Q: The target is a carrier domain-containing protein from Paenibacillus.

Target sequence: MYDKIVDILCAIKEDQPELRQSLSPATDLNNDIGLDSLQMIQFMLKVEDQLNVAIDYDQFDYEHLESIETFISFLKSCQSQAQPLYEDVKQ

Starting nanobody: QLQLVESGGGLVQAGGSMRLSCAASGSFPIIYDGWHRQAPGKQRELVAAIMGGIPLYDDSVKGRFTISRDNTKNTVYLQMNSLKVEDTAVYYCARLVREGHRPRTYWGQGTQVTVSS

A model of the two together, with the target as the first chain:
């Protein structure tokens, strides 16, 4: 899960090619990366899509952004409560 | 279907304050609520959004604008203080919802905000 989150962050912050080297489980998602408001929204949407998780936004708060490790723990709690995503739902 | 109706726009002098309201009808899991604006000849830009308990702001409005949500009224607000002529635009509320496993954005009709010098 960590490596996928790093890949998403690096894809959003293309203007920082050395970002991957500076990331760790302790990285503060709110303060250490410099995502603007649009990039934060993009990040959350890409996480839901690429990790196949329905984030529980009623429970989402600043504490979940204090580190990548804390964010991963929050995502795992969302996965344990998630309903199945319907891959074959016709549009 | 989800419908969004903005209200509260109008004419205000520079340095003044205004509060926009966005009443939503319908119920889906909410990813975010937001306010966008479009000035004449410019692209629509994000002004503010709220995701769960986290408000997000464009740098041009930080410290002047406040987004909030009242879930009991299914309404989102934008409090705009210290208004500048540059804030003149049509303001649109938006709600991104989870509809099935696909996100979908709903937009309001827009409300004009005009800031005079």
């Amino acid at each position: 899960m960590y490596d996928k989150i790093v890949d998403i962050l690096c894809a959003i912050k293309e203007d920082q090619p050395e970002l991957r080297q500076s990331l760790s489980p302790a990285t503060d998602l709110n303060n250490d990366i410099g995502l603007d408001s649009l990039q934060m929204i993009q990040f959350m949407l890409k996480v839901e899509d690429q990790l196949n998780v329905a984030i529980d936004y009623d429970q989402f708060d600043y504490e979940h952004l204090e580190s990548i490790e804390t964010f991963i723990s929050f995502l795992k709690s969302c996965q344990s409560q998630a309903q199945p995503l319907y891959e074959d739902v016709k549009q | 279907q989800l419908q969004l109706v903005e209200s509260g726009g109008g004419l205000v002098q520079a340095g003044g304050s205004m509060r926009l309201s966005c009443a939503a009808s319908g119920s889906f899991p909410i990813i975010y609520d937001g306010w966008h604006r479009q000035a004449p000849g410019k692209q629509r830009e994000l002004v503010a959004a709220i995701m769960g308990g986290i408000p997000l702001y464009d740098d041009s409005v930080k410290g002047r604008f406040t987004i909030s949500r009242d879930n009991t009224k299914n309404t989102v607000y934008l409090q705009m203080n210290s208004l500048k002529v540059e804030d003149t635009a049509v303001y649109y509320c938006a709600r991104l919802v989870r509809e099935g496993h696909r996100p979908r954005t709903y937009w309001g009709q827009g409300t004009q905000v005009t800031v005079s010098s």

A: All structures and outcomes here are computed, so a variant's standing reflects a predicted interface score rather than a measured affinity.

Q: With each chain numbered sequentially, what do the binder substitutions M51W, Y57N and L96F do?

A: This variant is far inferior to the start by the score. Originally, binder Met51 lies against target Ile41, Met44 and Tyr57, the binder's own Tyr57 makes a backbone hydrogen bond to target Ser37, and binder Leu96 meets target Leu45. No reliable complex is predicted afterward. Tryptophan may be too bulky, but its effect is not isolated.

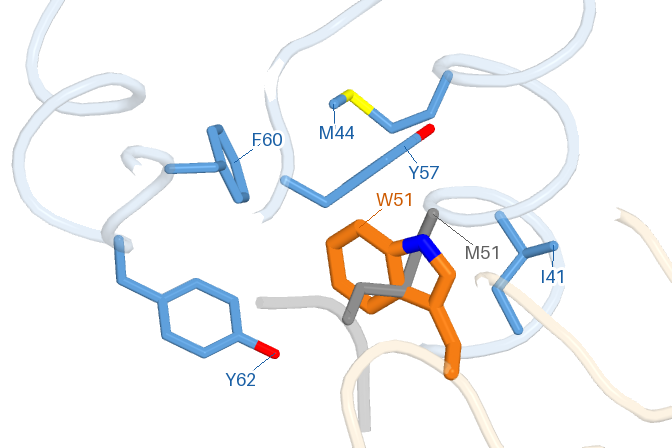
M51W near target Ile41, Met44, Tyr57, Phe60 and Tyr62, with the old side chain gray, the new one orange and target residues blue. The close-ups each come from a single predicted structure, whose polar contacts are dashed; some don't hold up in repeat predictions, and the text doesn't count them.

Q: What about L56G with R102K?

A: The pair is inferior by the score, so the start remains the current lead. Binder Leu56 covers target Ser37, Met40 and Ile41, whereas glycine offers only a backbone hydrogen bond to Ser37. Binder Arg98 also loses its bond to the target Ile55 backbone. Position 102 makes no lasting contact either way, so the missing leucine is the likelier cause.

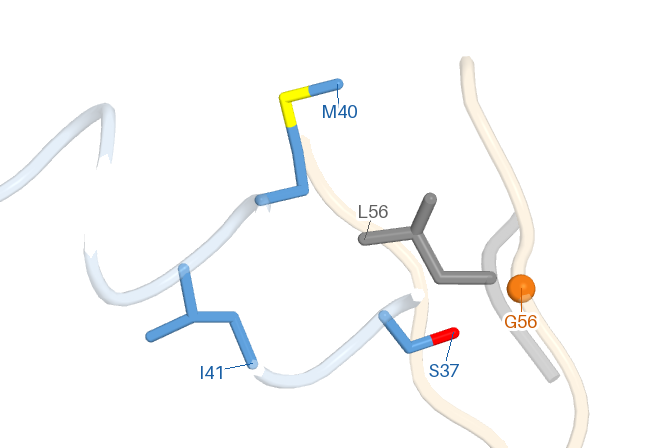
L56G beside target Ser37, Met40 and Ile41.

Q: How do I30V and G52M fare?

A: By the score, they are far inferior. Binder Ile30 only grazes target Tyr57, and Gly52 grazes target Tyr57 and Phe60. The variant cannot be placed with confidence, perhaps because there is little room for a side chain at 52.

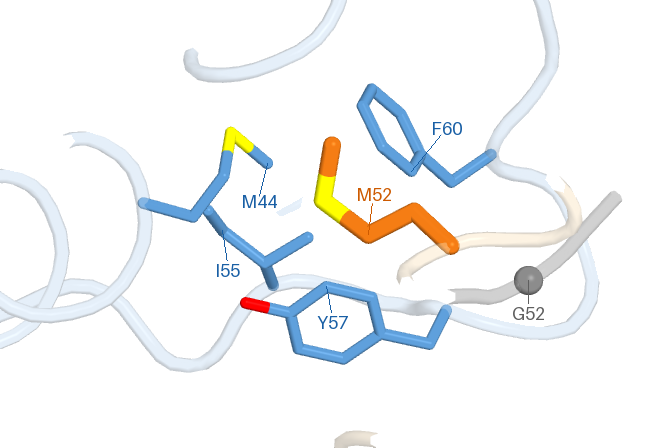
G52M, overlaid on the earlier design's pose, near target Met44, Ile55, Tyr57 and Phe60.

Q: And M51W together with L56Q and D58T?

A: That combination is far inferior by the score. It alters binder Met51 and Leu56, both resting on target Ile41 and its neighbors, plus binder Asp58, which skims target Ser37. No dependable pose emerges. Both variants with Trp51 share that result, casting suspicion on it without proving it responsible.

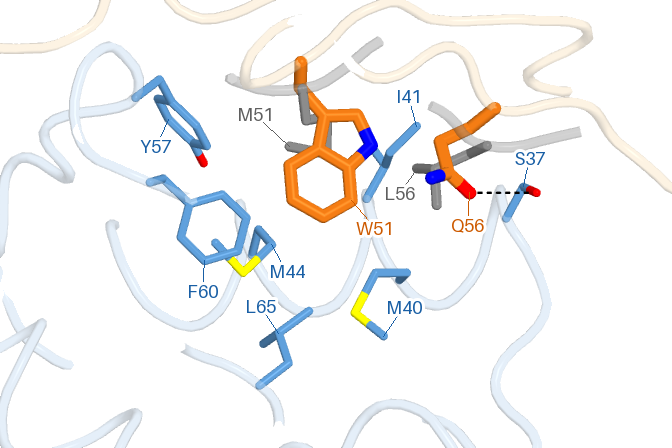
M51W and L56Q among target Ser37, Met40, Ile41, Met44 and Tyr57.

Q: What does P55L do?

A: It is superior by the score and becomes the current lead. Binder Pro55 rests against target Tyr62, while Leu55 hydrogen-bonds to that residue through its backbone. Unlike proline, leucine has a backbone NH to donate, which plausibly explains the gain. The binder's framework Leu46 also picks up target Leu38.

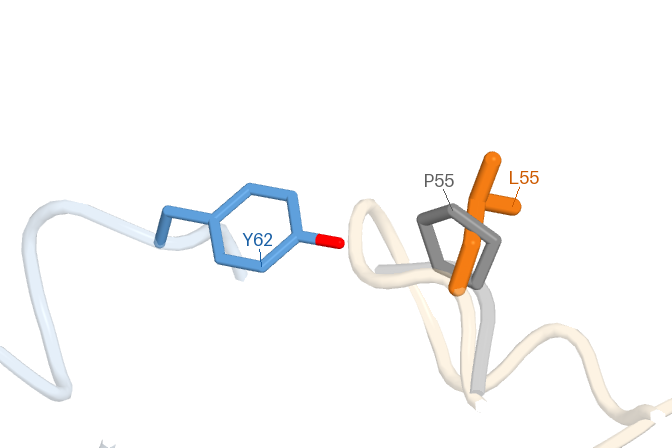
P55L next to target Tyr62.

Q: On that background, what happens with Y32I, M51F and L56Q?

A: The score rates this variant far inferior. Binder Ile32 still contacts target Ile41, but Phe51 sits on target Met40 and Ile41, giving up Met44 and Tyr57. Binder Gln56 hydrogen-bonds to target Ser37 and no longer covers Met40 and Ile41. Binder Tyr57 loses its Ser37 bond, though binder Pro103 gains target Leu45. The new contacts seem a poor trade for the original hydrophobic fit.

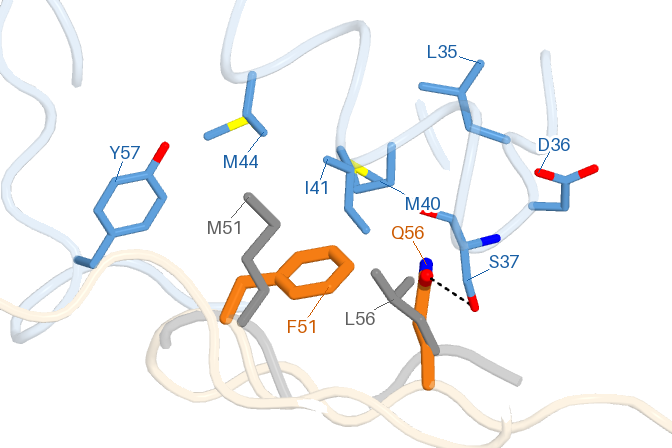
L56Q and M51F with target Ser37, Met40, Ile41, Met44 and Tyr57.

Q: How about Y32F, G53F and I54K?

A: These are far inferior by the score. Binder Ile54 normally nestles among target Phe60, Asp61, Tyr62 and Leu65. Phe53 now takes that site, without Gly53's backbone bond to Phe60, while Lys54 contacts target Met40 and hydrogen-bonds to Asn30. On the binder, Phe32 scarcely reaches target Ile41, Leu46 loses its contacts and Leu55 loses its hydrogen bond. This suggests CDR2 has slipped out of register.

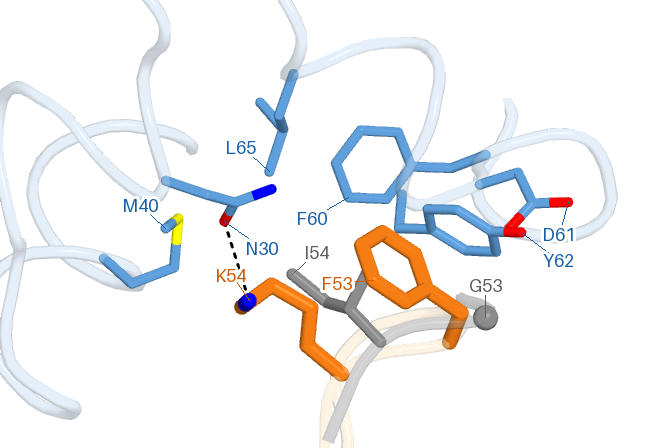
I54K and G53F around target Asn30, Met40, Phe60, Asp61, Tyr62 and Leu65.

Q: What is the effect of R98Y?

A: Tyrosine is inferior by the score. Binder Arg98 in CDR3 forms a salt bridge with target Glu48, touches Ala54 and bonds to the Ile55 backbone. Tyrosine keeps all these partners but meets Glu48 with packing and a hydrogen bond, so the positive charge appears to matter.

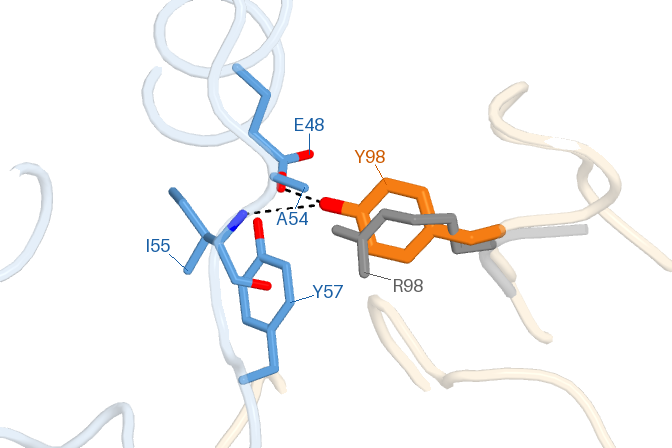
R98Y beside target Glu48, Ala54, Ile55 and Tyr57.

Q: Where does G53R with I54V rank?

A: It ranks superior by the score, and both substitutions join Leu55 in the current lead. Binder Arg53 keeps the backbone bond to target Phe60, adding a salt bridge with target Asp61 and a hydrogen bond to the target Asp58 backbone. Val54 retains isoleucine's partners, and binder Met51 gains Phe60. The charge pairing is the likely benefit, though neither substitution is tested alone.

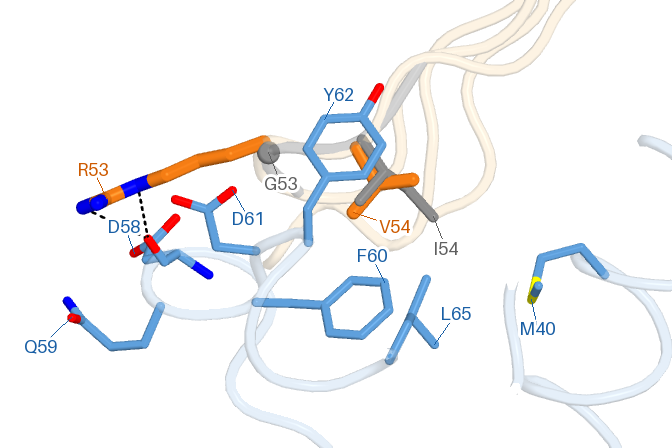
I54V and G53R near target Asp58, Phe60, Asp61, Tyr62 and Leu65.

Q: What follows from I31Y and R53L?

A: The result is far inferior by the score. Binder Tyr31 keeps isoleucine's contacts with target Leu45 and Tyr57 and adds a hydrogen bond to Glu48. Leu53 holds the backbone bond to target Phe60 but cannot form the Asp61 salt bridge, and binder Arg98 loses its bond to target Ile55. Lost charge and crowding near Arg98 could both contribute.

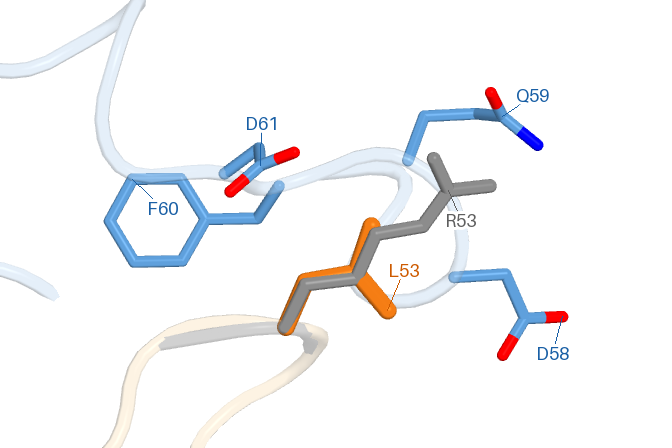
R53L alongside target Asp58, Gln59, Phe60 and Asp61.

Q: And Y32Q, R53Y and Y57Q?

A: By the score, this set is inferior. Binder Gln32 still meets target Ile41, and Gln57 preserves the backbone bond to target Ser37. Tyr53 still bonds to target Phe60 and leans on Asp61, but lacks arginine's salt bridge and its bond to target Asp58, the most apparent explanation.

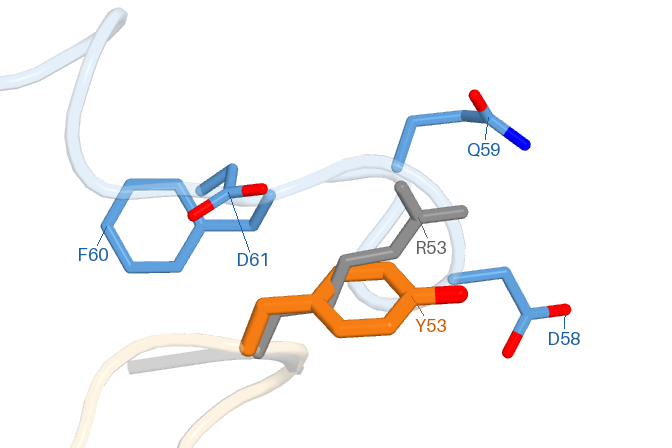
R53Y with target Asp58, Gln59, Phe60 and Asp61.

Q: How does V54R with L96I compare?

A: It is far inferior to the current lead by the score. Binder Arg54 keeps valine's partners and reaches target Asn30, and Arg53 adds packing against target Phe60, while Ile96 largely withdraws from target Leu45. Placing a charge beside target Phe60 and Leu65 may cost more than the added contacts return.

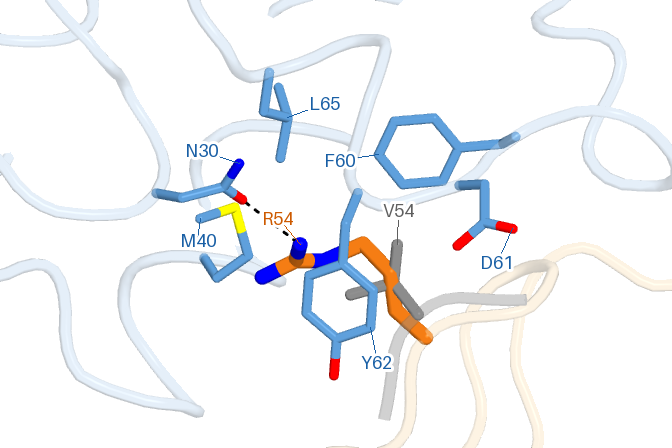
V54R amid target Asn30, Met40, Phe60, Asp61, Tyr62 and Leu65.

Q: What about G100N alone?

A: The score is essentially unchanged, and the substitution is not kept. Neither glycine nor asparagine at this CDR3 position engages the target consistently.

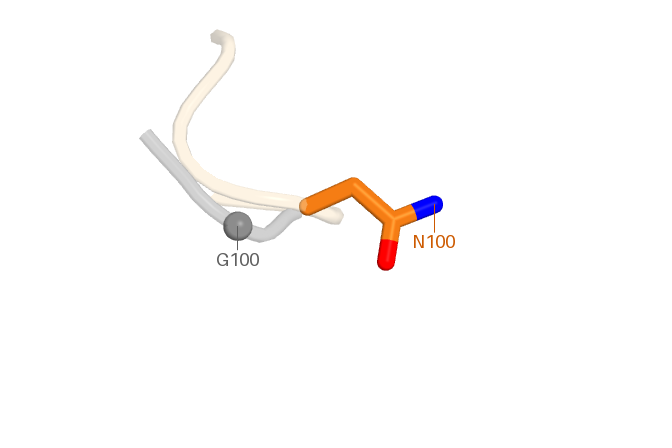
G100N, with no target residue near enough to draw.

Q: And G52L?

A: Leucine is far inferior by the score. Binder Gly52 just brushes target Tyr57 and Phe60, yet replacing it leaves no trustworthy pose, as in the variant containing G52M. Glycine probably permits a close approach or a loop shape that large side chains disrupt.

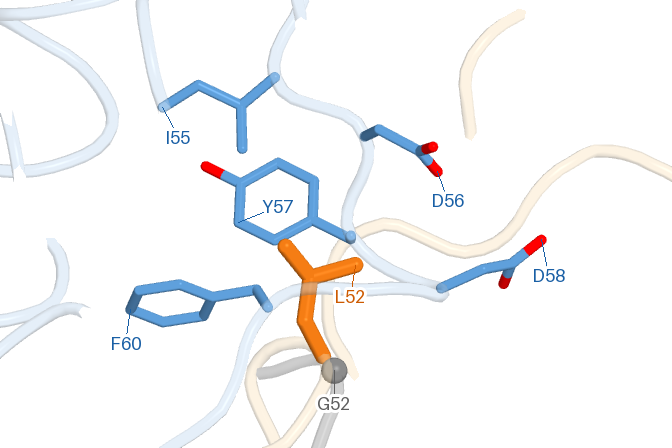
G52L, overlaid on the earlier design's pose, near target Ile55, Asp56, Tyr57, Asp58 and Phe60.

Q: What comes of I31T, Y32T and L56D?

A: Together they are far inferior by the score. Binder Thr31 loses target Leu45 and hardly meets target Tyr57, although Thr32 retains Ile41. Binder Asp56 bonds to target Ser37 but abandons Met40 and Ile41. Binder Met51 also shifts from target Met44 to Met40, and Arg98 loses its bond to target Ile55. Short polar side chains seem ill suited to these nonpolar helical surfaces.

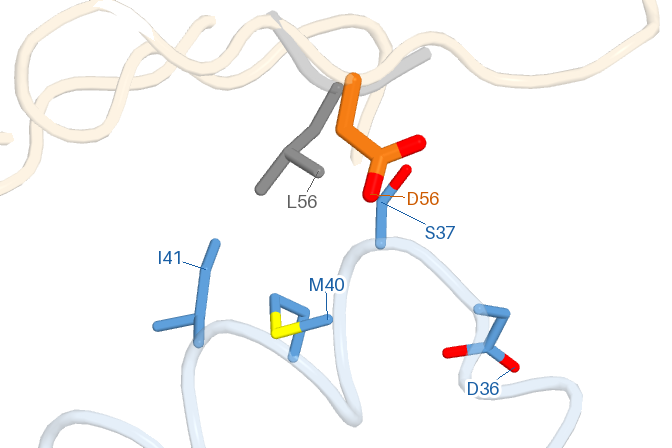
L56D near target Asp36, Ser37, Met40 and Ile41.

Q: How do L96N, G100N and H101G turn out?

A: The variant is superior by the score and becomes the current lead. Binder Asn96 only skims target Leu45, where leucine packed, and positions 100 and 101 have no stable contact before or after. The contacts do not explain the gain. G100N alone is neutral, which points toward the other substitutions or the combination.

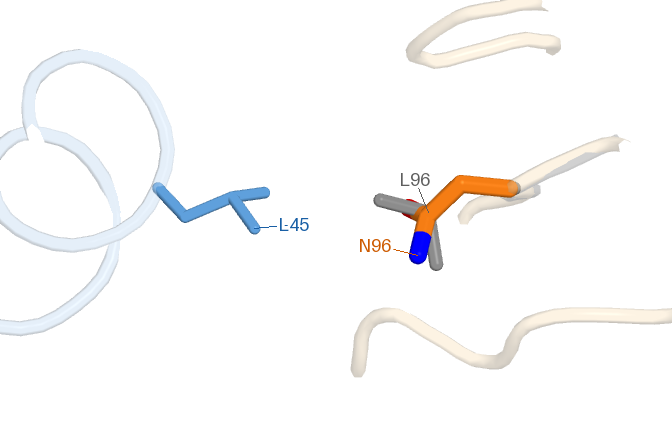
L96N beside target Leu45.

Q: Which design is best overall?

A: The one carrying G53R, I54V, P55L, L96N, G100N and H101G. It is far superior to the start by the score, and its interface is predicted with confidence.

Its sequence: QLQLVESGGGLVQAGGSMRLSCAASGSFPIIYDGWHRQAPGKQRELVAAIMGRVLLYDDSVKGRFTISRDNTKNTVYLQMNSLKVEDTAVYYCARNVRENGRPRTYWGQGTQVTVSS

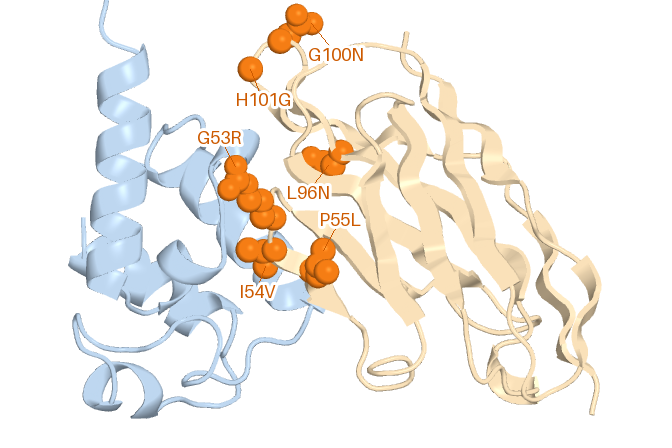
The whole final complex, with the target pale blue, the binder pale orange and side chains that differ from the start as orange spheres.

Q: What does this target want from a binder?

A: The predictions favor moderately sized hydrophobic side chains against its helices: binder Ile31 on target Leu45 and Tyr57, Met51 on target Ile41, Met44 and Tyr57, and Leu56 on target Met40 and Ile41. Valine or isoleucine at binder position 54 suits the site around target Phe60, Tyr62 and Leu65.

Around that core, they favor binder Arg53 and Arg98 paired with target Asp61 and Glu48, glycine at 52, and leucine over proline at 55. Backbone hydrogen bonds link binder positions 53, 55 and 57 to target Phe60, Tyr62 and Ser37, respectively.

They disfavor a large side chain at binder position 52 and loss of the charge at 98. On the less certain evidence of combined substitutions, they also disfavor aromatics at 51, uncharged replacements for Arg53, positive charge at 54, and glycine or polar residues at 56.